Swapping side chains on a nanobody against HicA

A glutamate on a helix near the target's C-terminal tail sits within hydrogen-bonding reach of a serine and a threonine on our starting nanobody. The target is a protein from a HicA family toxin-antitoxin system of Streptococcaceae. Every structure and binding outcome here is computed, and none has been measured.

Target sequence: MGKEKELQKIKDNPKSVTPERLESLCKKYGFMWKQGTNHSITSHALLEESYPIPRHKPIKPVYVKKVIKMIEKVIELEEGLSDER

Starting nanobody: QVQLQESGGGLVQAGGSLRLSCAASGTDFPPIRMGWYRQAPGKERELVASIFSTGRTKYADSVKGRFTISRDNAKNTVYLQMNSLKPEDTAVYYCAVGARVSRDGTLRKDYWGQGTQVTVSS

Modelled complex:
Amino acid sequence: MGKEKELQKIKDNPKSVTPERLESLCKKYGFMWKQGTNHSITSHALLEESYPIPRHKPIKPVYVKKVIKMIEKVIELEEGLSDER
Amino acid sequence: QVQLQESGGGLVQAGGSLRLSCAASGTDFPPIRMGWYRQAPGKERELVASIFSTGRTKYADSVKGRFTISRDNAKNTVYLQMNSLKPEDTAVYYCAVGARVSRDGTLRKDYWGQGTQVTVSS
Repeated sequence: MGKEKELQKIKDNPKSVTPERLESLCKKYGFMWKQGTNHSITSHALLEESYPIPRHKPIKPVYVKKVIKMIEKVIELEEGLSDER
Repeated sequence: QVQLQESGGGLVQAGGSLRLSCAASGTDFPPIRMGWYRQAPGKERELVASIFSTGRTKYADSVKGRFTISRDNAKNTVYLQMNSLKPEDTAVYYCAVGARVSRDGTLRKDYWGQGTQVTVSS
């Protein structure tokens, strides 16, 4: 399944998203993902701040929704860079 | 320190194929942009293809439909599949990487490989 379709599916239903599923999606969009004991941390070169995510299964929707917004911001930023170059 | 390791160049007959690879090391984040430029003798260096971390691509008009760029974010490696090669594709091909170079994020820079020769004989 392509990453765009997966992104839309998670946006449409952020409940029951596992850490593994969210990690896979993030990596397809160029994010780093670092696993710690109680939290995972994800980040991207174009974003100033990293984001900690508790390691519960499933991930609470508030965290899923924030990560989706971060992915969408990166897509927007890269579209701006691509248009200039 | 960012380092680039290029491979895959060489001599090929017209109509043939080559696959270039370039692995980046020493970056804190997956590179924002990876790609290839080329320079033939007496000509200016030109963009061949680039690919962003999200997978968004850009191609020179002269290679569209013949060349395909891809990247593996887990390996920080970019690939250029060159099909239906023509003598005018003969050039030195340079891997180029745009990366965040500092932990505080204040410096982002383009890095260049040493170049690999691609020669397409008629």

Numbering is sequential along each chain. The glutamate is target Glu78, and its partners are Ser53 and Thr54 in the binder's CDR2 loop, while CDR1 lies against target Gly30, Met32 and Ser43 through Leu46. Swaps are always in the binder, and each variant is built on and compared with the baseline, the best design so far.

Q: Is the predicted effect of Phe52Leu/Thr54Ile/Lys58Arg on affinity enhancing, neutral or detrimental?

A: Detrimental. The variant has no reliable pose. In the baseline, Phe52 rests on target Glu78 and Leu81, Thr54 hydrogen-bonds to that glutamate, and Lys58 has no regular partner. Isoleucine lacks threonine's hydroxyl, which may contribute.

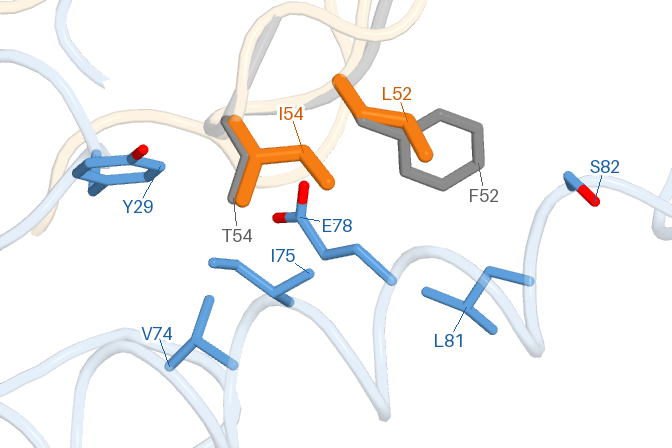
Thr54Ile and Phe52Leu near target Glu78 and Leu81, with old side chains gray, new ones orange and target residues blue. Throughout, dashed lines are the polar contacts of just the one model drawn; the description keeps to bonds found in a majority of the models.

Q: Is Phe29Gln/Ala99Leu predicted to be a stronger binder?

A: Yes, stronger, and it becomes the baseline. Phe29 lies across target Met32 and Ser43 through Ala45, whereas Gln29 offers that serine a hydrogen bond. Leu99 in CDR3 only grazes target Ala45. Binder Asp28 also gains a salt bridge to target Lys34, and binder Pro30 reaches target Phe31, so a better CDR1 fit is a plausible reason.

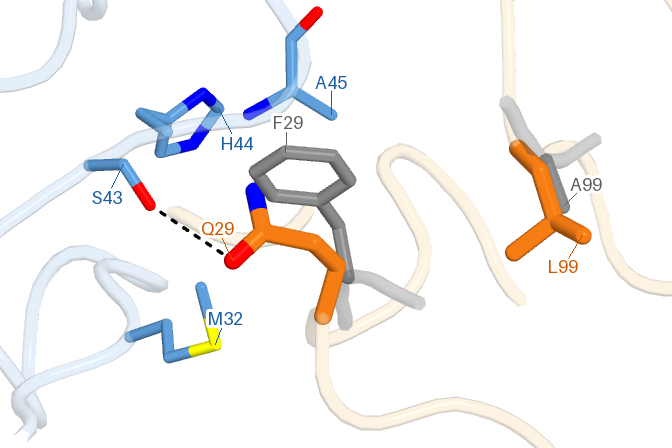
Phe29Gln and Ala99Leu near target Met32, Ser43 and Ala45.

Q: Is Ser53His/Val101Trp deleterious to modelled binding?

A: Yes, severely, and no dependable pose emerges. Ser53 normally bridges target His44 and Glu78 through hydrogen bonds, while CDR3's Val101 touches target Leu81. Either larger ring could crowd the interface.

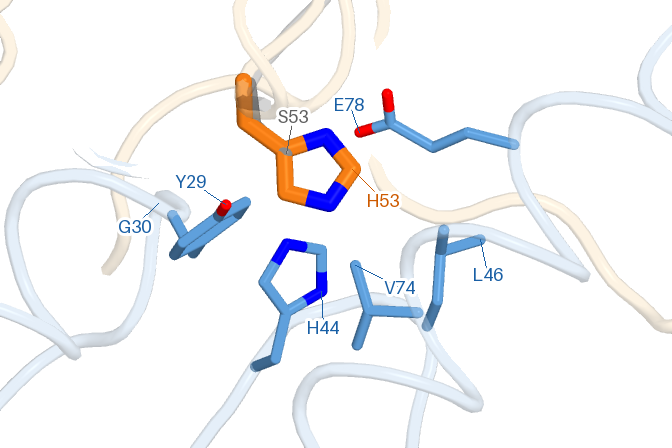
Ser53His laid onto the baseline pose, near target His44 and Glu78.

Q: Does Phe52Tyr/Arg56Pro/Leu107Val enhance predicted affinity, leave it alone or reduce it?

A: It enhances it, and all three swaps carry forward. Tyr52 keeps the ring's packing and adds a hydrogen bond to target Asp83. Pro56 gives up arginine's bond to the backbone of target Glu78. In CDR3, Val107 retains backbone pairing with target Ser82, extends it to Glu84 and leans on Leu81. Valine's preference for extended strands may suit this pairing.

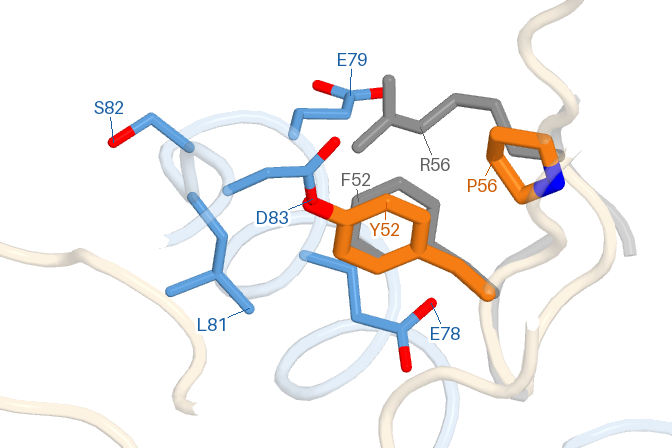
Phe52Tyr and Arg56Pro near target Glu78, Leu81 and Asp83.

Q: Should we expect Tyr52His/Thr54Arg/Thr106Tyr to bind more strongly?

A: No, it is predicted to be far weaker, with no settled placement. Thr54 nestles among target Tyr29, Val74, Ile75 and Glu78, where arginine may be too long despite its complementary charge. Tyr52 and Thr106 both contact target Asp83, so their replacement could also matter.

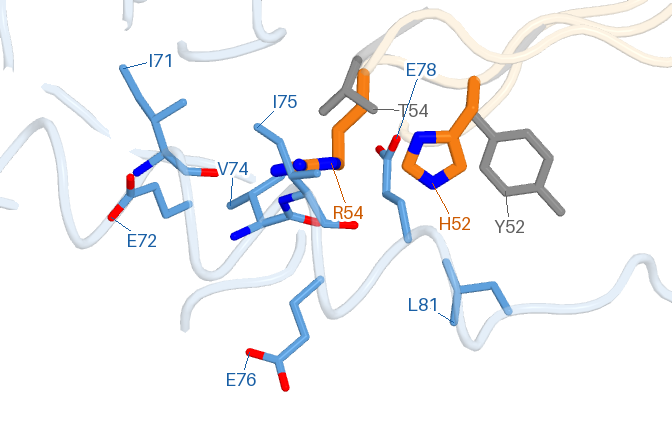
Thr54Arg and Tyr52His laid onto the baseline pose, near target Ile75, Glu78 and Leu81.

Q: Does Gln29Phe/Arg33Leu/Ser53Ala/Val107Ile harm computed binding?

A: Yes, greatly, and the pose becomes uncertain. The new side chains cannot reproduce Gln29's hydrogen bond to target Ser43, Arg33's salt bridge to target Asp83 or Ser53's hydroxyl bonding. Those losses look more serious than the conservative swap at 107.

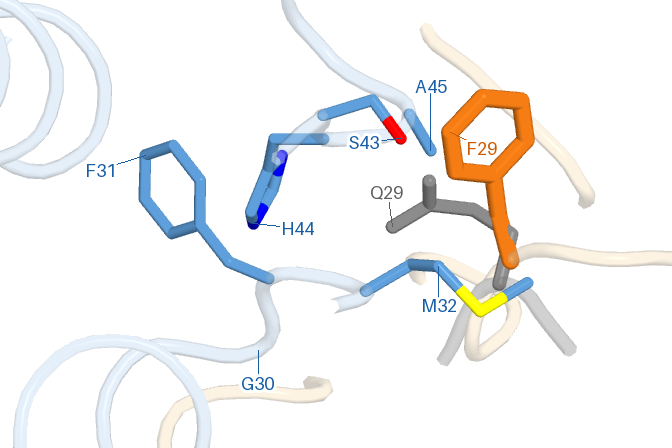
Gln29Phe near target Gly30, Met32 and Ser43.

Q: Is Asp28Arg/Thr54Ile/Val101Ile enhancing, neutral or detrimental for predicted affinity?

A: Strongly detrimental, leaving no trustworthy pose. Arg28 puts a positive charge where aspartate pairs with target Lys34, and Ile54 again removes a hydroxyl beside target Glu78. Either could outweigh the modest enlargement of Val101 next to target Leu81.

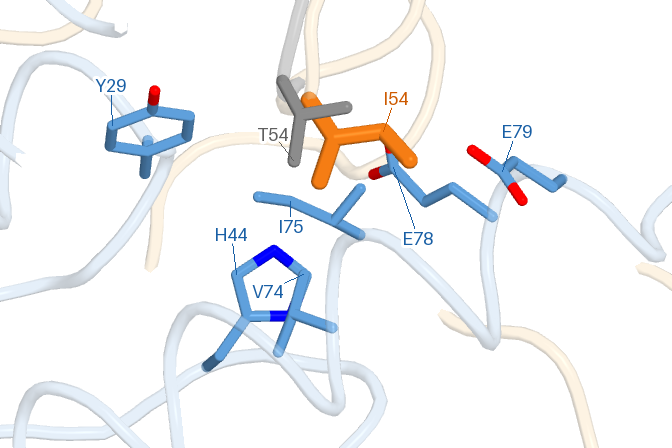
Thr54Ile laid onto the baseline pose, near target Tyr29, Ile75 and Glu78.

Q: Is Pro30Arg/Ile32Phe modelled as a stronger binder?

A: No, much weaker, and it cannot be placed reliably. Pro30 fits against target Gly30 through Met32, and Ile32 against target Ala45 and Leu46. This stretch of CDR1 may lack room for larger residues, or need proline's stiffness.

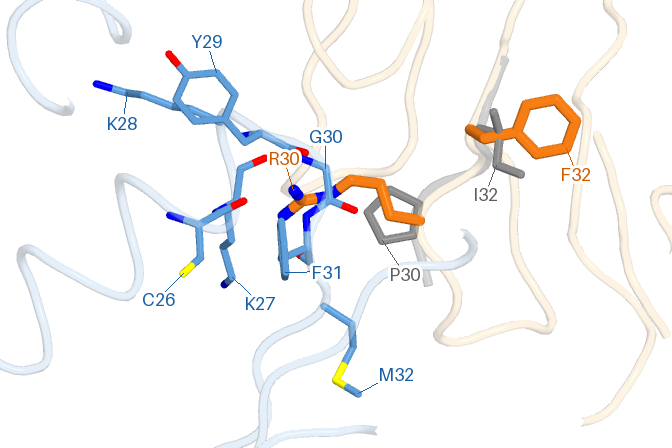
Ile32Phe and Pro30Arg laid onto the baseline pose, near target Gly30, Phe31 and Met32.

Q: Is Arg33Gln/Ser53Glu/Lys109Gln deleterious to predicted binding?

A: Yes, very. The nanobody adopts a different pose, with Glu53 against target Gly36 and Thr37. Position 33 loses its salt bridge to target Asp83, and 109 its bonds to target Glu84 and Arg85. Repulsion from target Glu78 may push the new glutamate away.

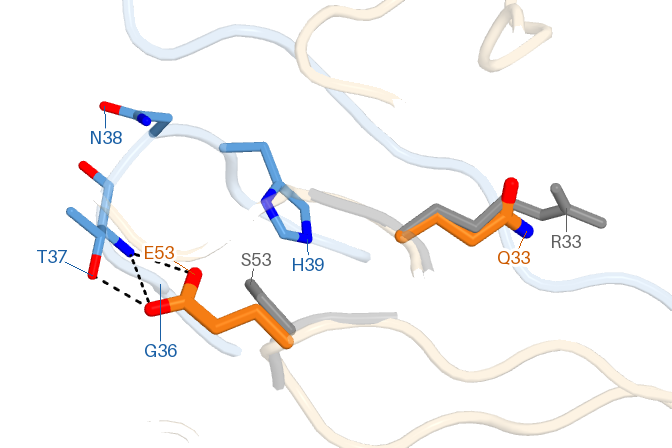
Ser53Glu and Arg33Gln, with the old binder laid onto the variant's pose, near target Gly36 and Thr37.

Q: Does Tyr52Phe/Val101Phe raise, preserve or lower computed affinity?

A: It lowers it sharply. Phe52 loses tyrosine's hydrogen bond to target Asp83, but binder Ser50 picks one up, and both swapped positions still touch target Leu81. The contacts do not explain so large a drop.

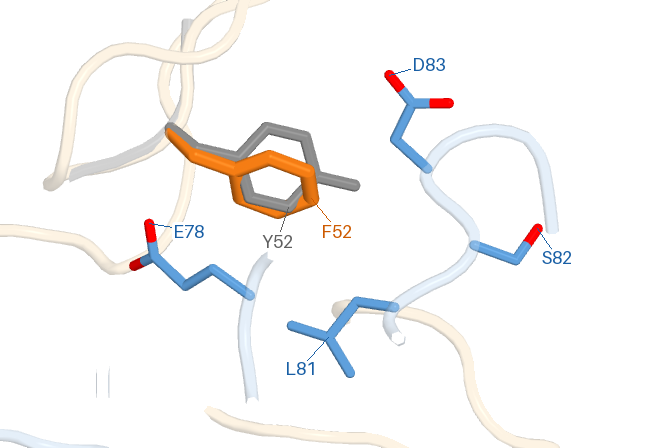
Tyr52Phe near target Glu78, Leu81 and Asp83.

Q: Is Arg33Leu/Tyr52Phe/Gly105Asn/Lys109Tyr predicted to bind more strongly?

A: Yes, and it is the new baseline. Leu33 keeps packing against target Asp83 without the salt bridge, and Tyr109 against target Glu84 without lysine's hydrogen bonds. Asn105 preserves backbone pairing with target Ser82, and binder Ser50 again takes over from Tyr52 in bonding to target Asp83. The gain is not obvious from these contacts, but it points to Val101Phe as the likelier problem in the previous variant.

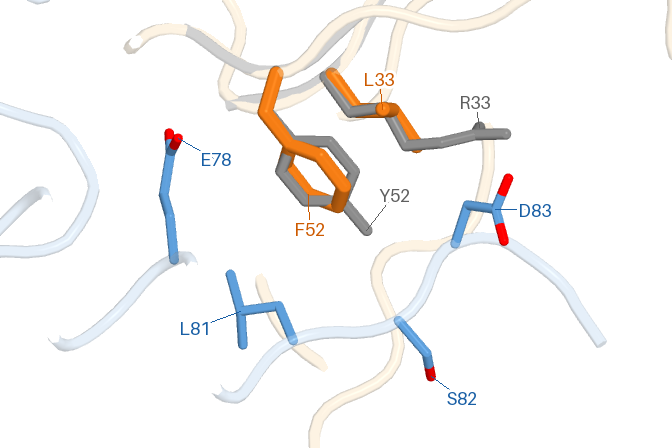
Tyr52Phe and Arg33Leu near target Leu81 and Asp83.

Q: Does Gln29Ile/Phe52Leu/Ser53Tyr hurt modelled binding?

A: Yes, badly, with no convincing pose. Isoleucine lacks the amide that bonds to target Ser43, leucine removes the ring on target Leu81, and tyrosine is probably too bulky for serine's place between target His44 and Glu78.

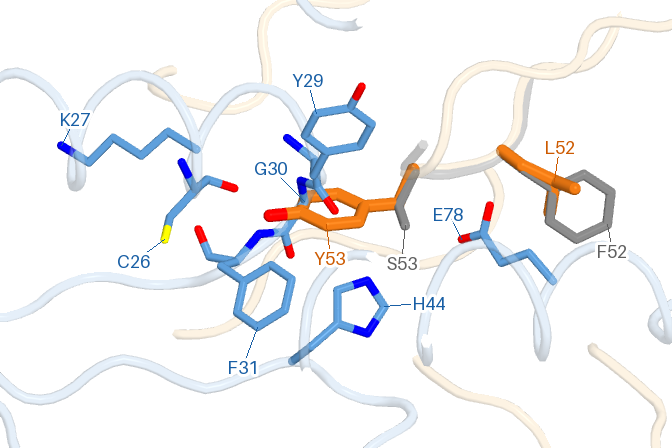
Phe52Leu and Ser53Tyr laid onto the baseline pose, near target Tyr29, His44 and Glu78.

Q: Is the expected effect of Gln29Phe/Leu99Thr/Asn105Gly/Tyr109Pro enhancing, neutral or detrimental?

A: Detrimental. Phe29 offers packing without hydrogen bonds, and binder Asp28 loses its salt bridge to target Lys34, reversing the earlier CDR1 gains. Thr99 loses a faint contact with target Ala45, Pro109 only brushes target Glu84, and Gly105 keeps its backbone bond. The lost polar contacts are a likely contributor.

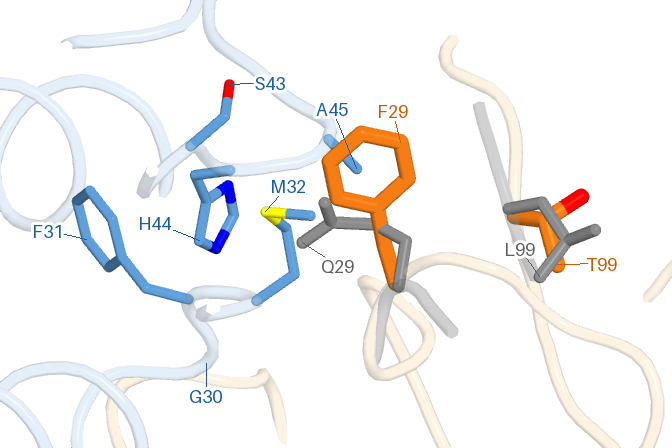
Gln29Phe and Leu99Thr near target Met32, Ser43 and Ala45.

Q: Is Ile32Val/Phe52Leu/Gly55Asp/Tyr109Val computed to be a stronger binder?

A: No, it is predicted to bind about as well, so the baseline stays. The smaller residues at 32, 52 and 109 let go of target Ala45, Leu81 and Glu84, respectively. Asp55 forms a salt bridge with target Lys3, which glycine hardly reaches, and binder Ser50 switches from target Asp83 to Arg85. Gains and losses may cancel.

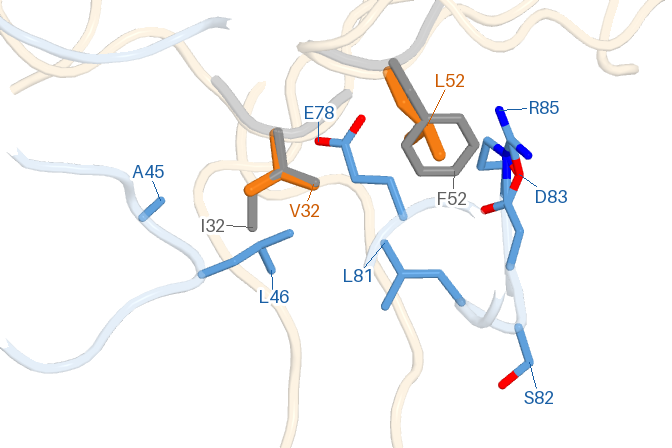
Phe52Leu and Ile32Val near target Ala45, Leu46, Glu78 and Leu81.

Q: Is Gln29Asn/Ser53His/Thr106Asn deleterious to predicted binding?

A: Yes, heavily, and its pose is unresolved. Histidine may again overfill the space by target His44 and Glu78, while the shorter Asn29 may fall short of target Ser43. Thr106 only skims the target's tail, making that swap a less likely cause.

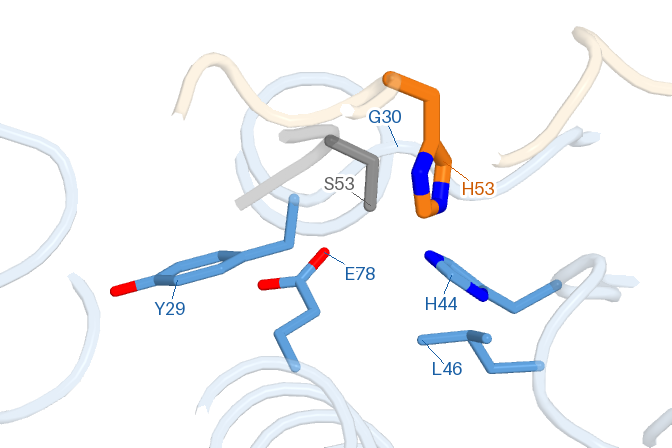
Ser53His near target Tyr29, His44 and Glu78.

Q: Is Phe52Tyr/Gly55Ile enhancing, neutral or detrimental for modelled affinity?

A: Highly detrimental. Tyr52 adds a hydrogen bond to the backbone of target Asp83, but Ile55 finds no stable partner. Neighbouring Thr54 loses its packing against target Ile75 and Glu78 and its backbone bond to the latter. Since Tyr52 appears in an earlier improvement, the likelier cause is branched isoleucine distorting the CDR2 turn.

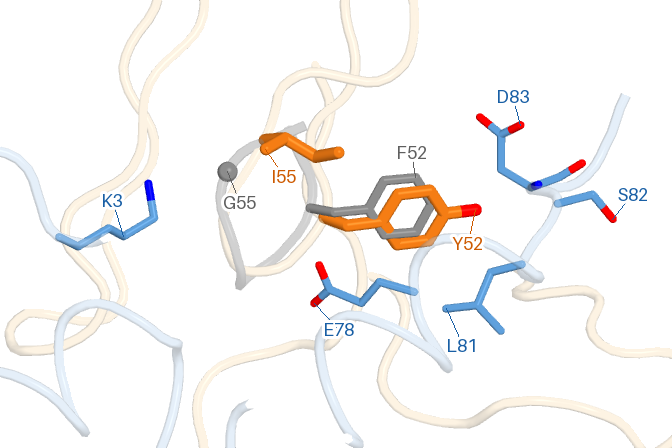
Phe52Tyr and Gly55Ile near target Lys3, Glu78 and Asp83.

The best design overall is the Arg33Leu/Tyr52Phe/Gly105Asn/Lys109Tyr variant, predicted to bind far better than the start and with a confidently modelled interface. Its net swaps are Phe29Gln/Arg33Leu/Arg56Pro/Ala99Leu/Gly105Asn/Leu107Val/Lys109Tyr, with position 52 back at phenylalanine.

Final sequence: QVQLQESGGGLVQAGGSLRLSCAASGTDQPPILMGWYRQAPGKERELVASIFSTGPTKYADSVKGRFTISRDNAKNTVYLQMNSLKPEDTAVYYCAVGLRVSRDNTVRYDYWGQGTQVTVSS

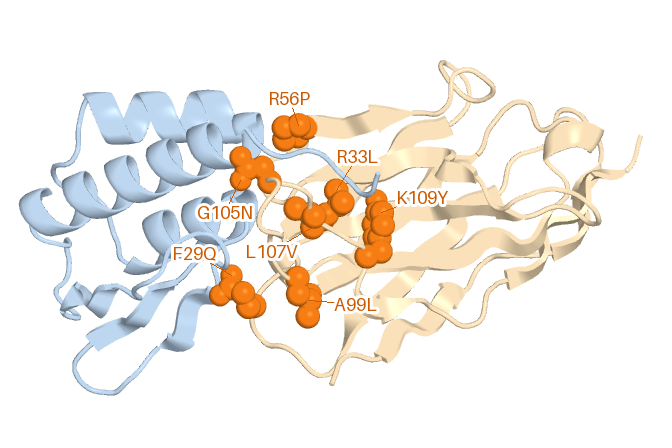
The final complex, with the target pale blue, the binder pale orange and side chains that differ from the start as orange spheres.

So what does this target want? The predictions favor small hydroxyl-bearing residues, Ser53 and Thr54, against target Glu78. Every variant replacing either fares worse, although always alongside other swaps. Binder position 52 accommodates phenylalanine or tyrosine over target Glu78 and Leu81.

In CDR1, they favor an acidic Asp28 facing target Lys34, a polar Gln29 reaching target Ser43, and compact nonpolar residues at 30 and 32. In CDR3, they favor backbone pairing with target Ser82 and Glu84, and valines at 101 and 107 against target Leu81. They argue against aromatic bulk at binder position 101, isoleucine at 55, charge reversal at 28 and, most consistently, crowding or removing the hydroxyls at 53 and 54.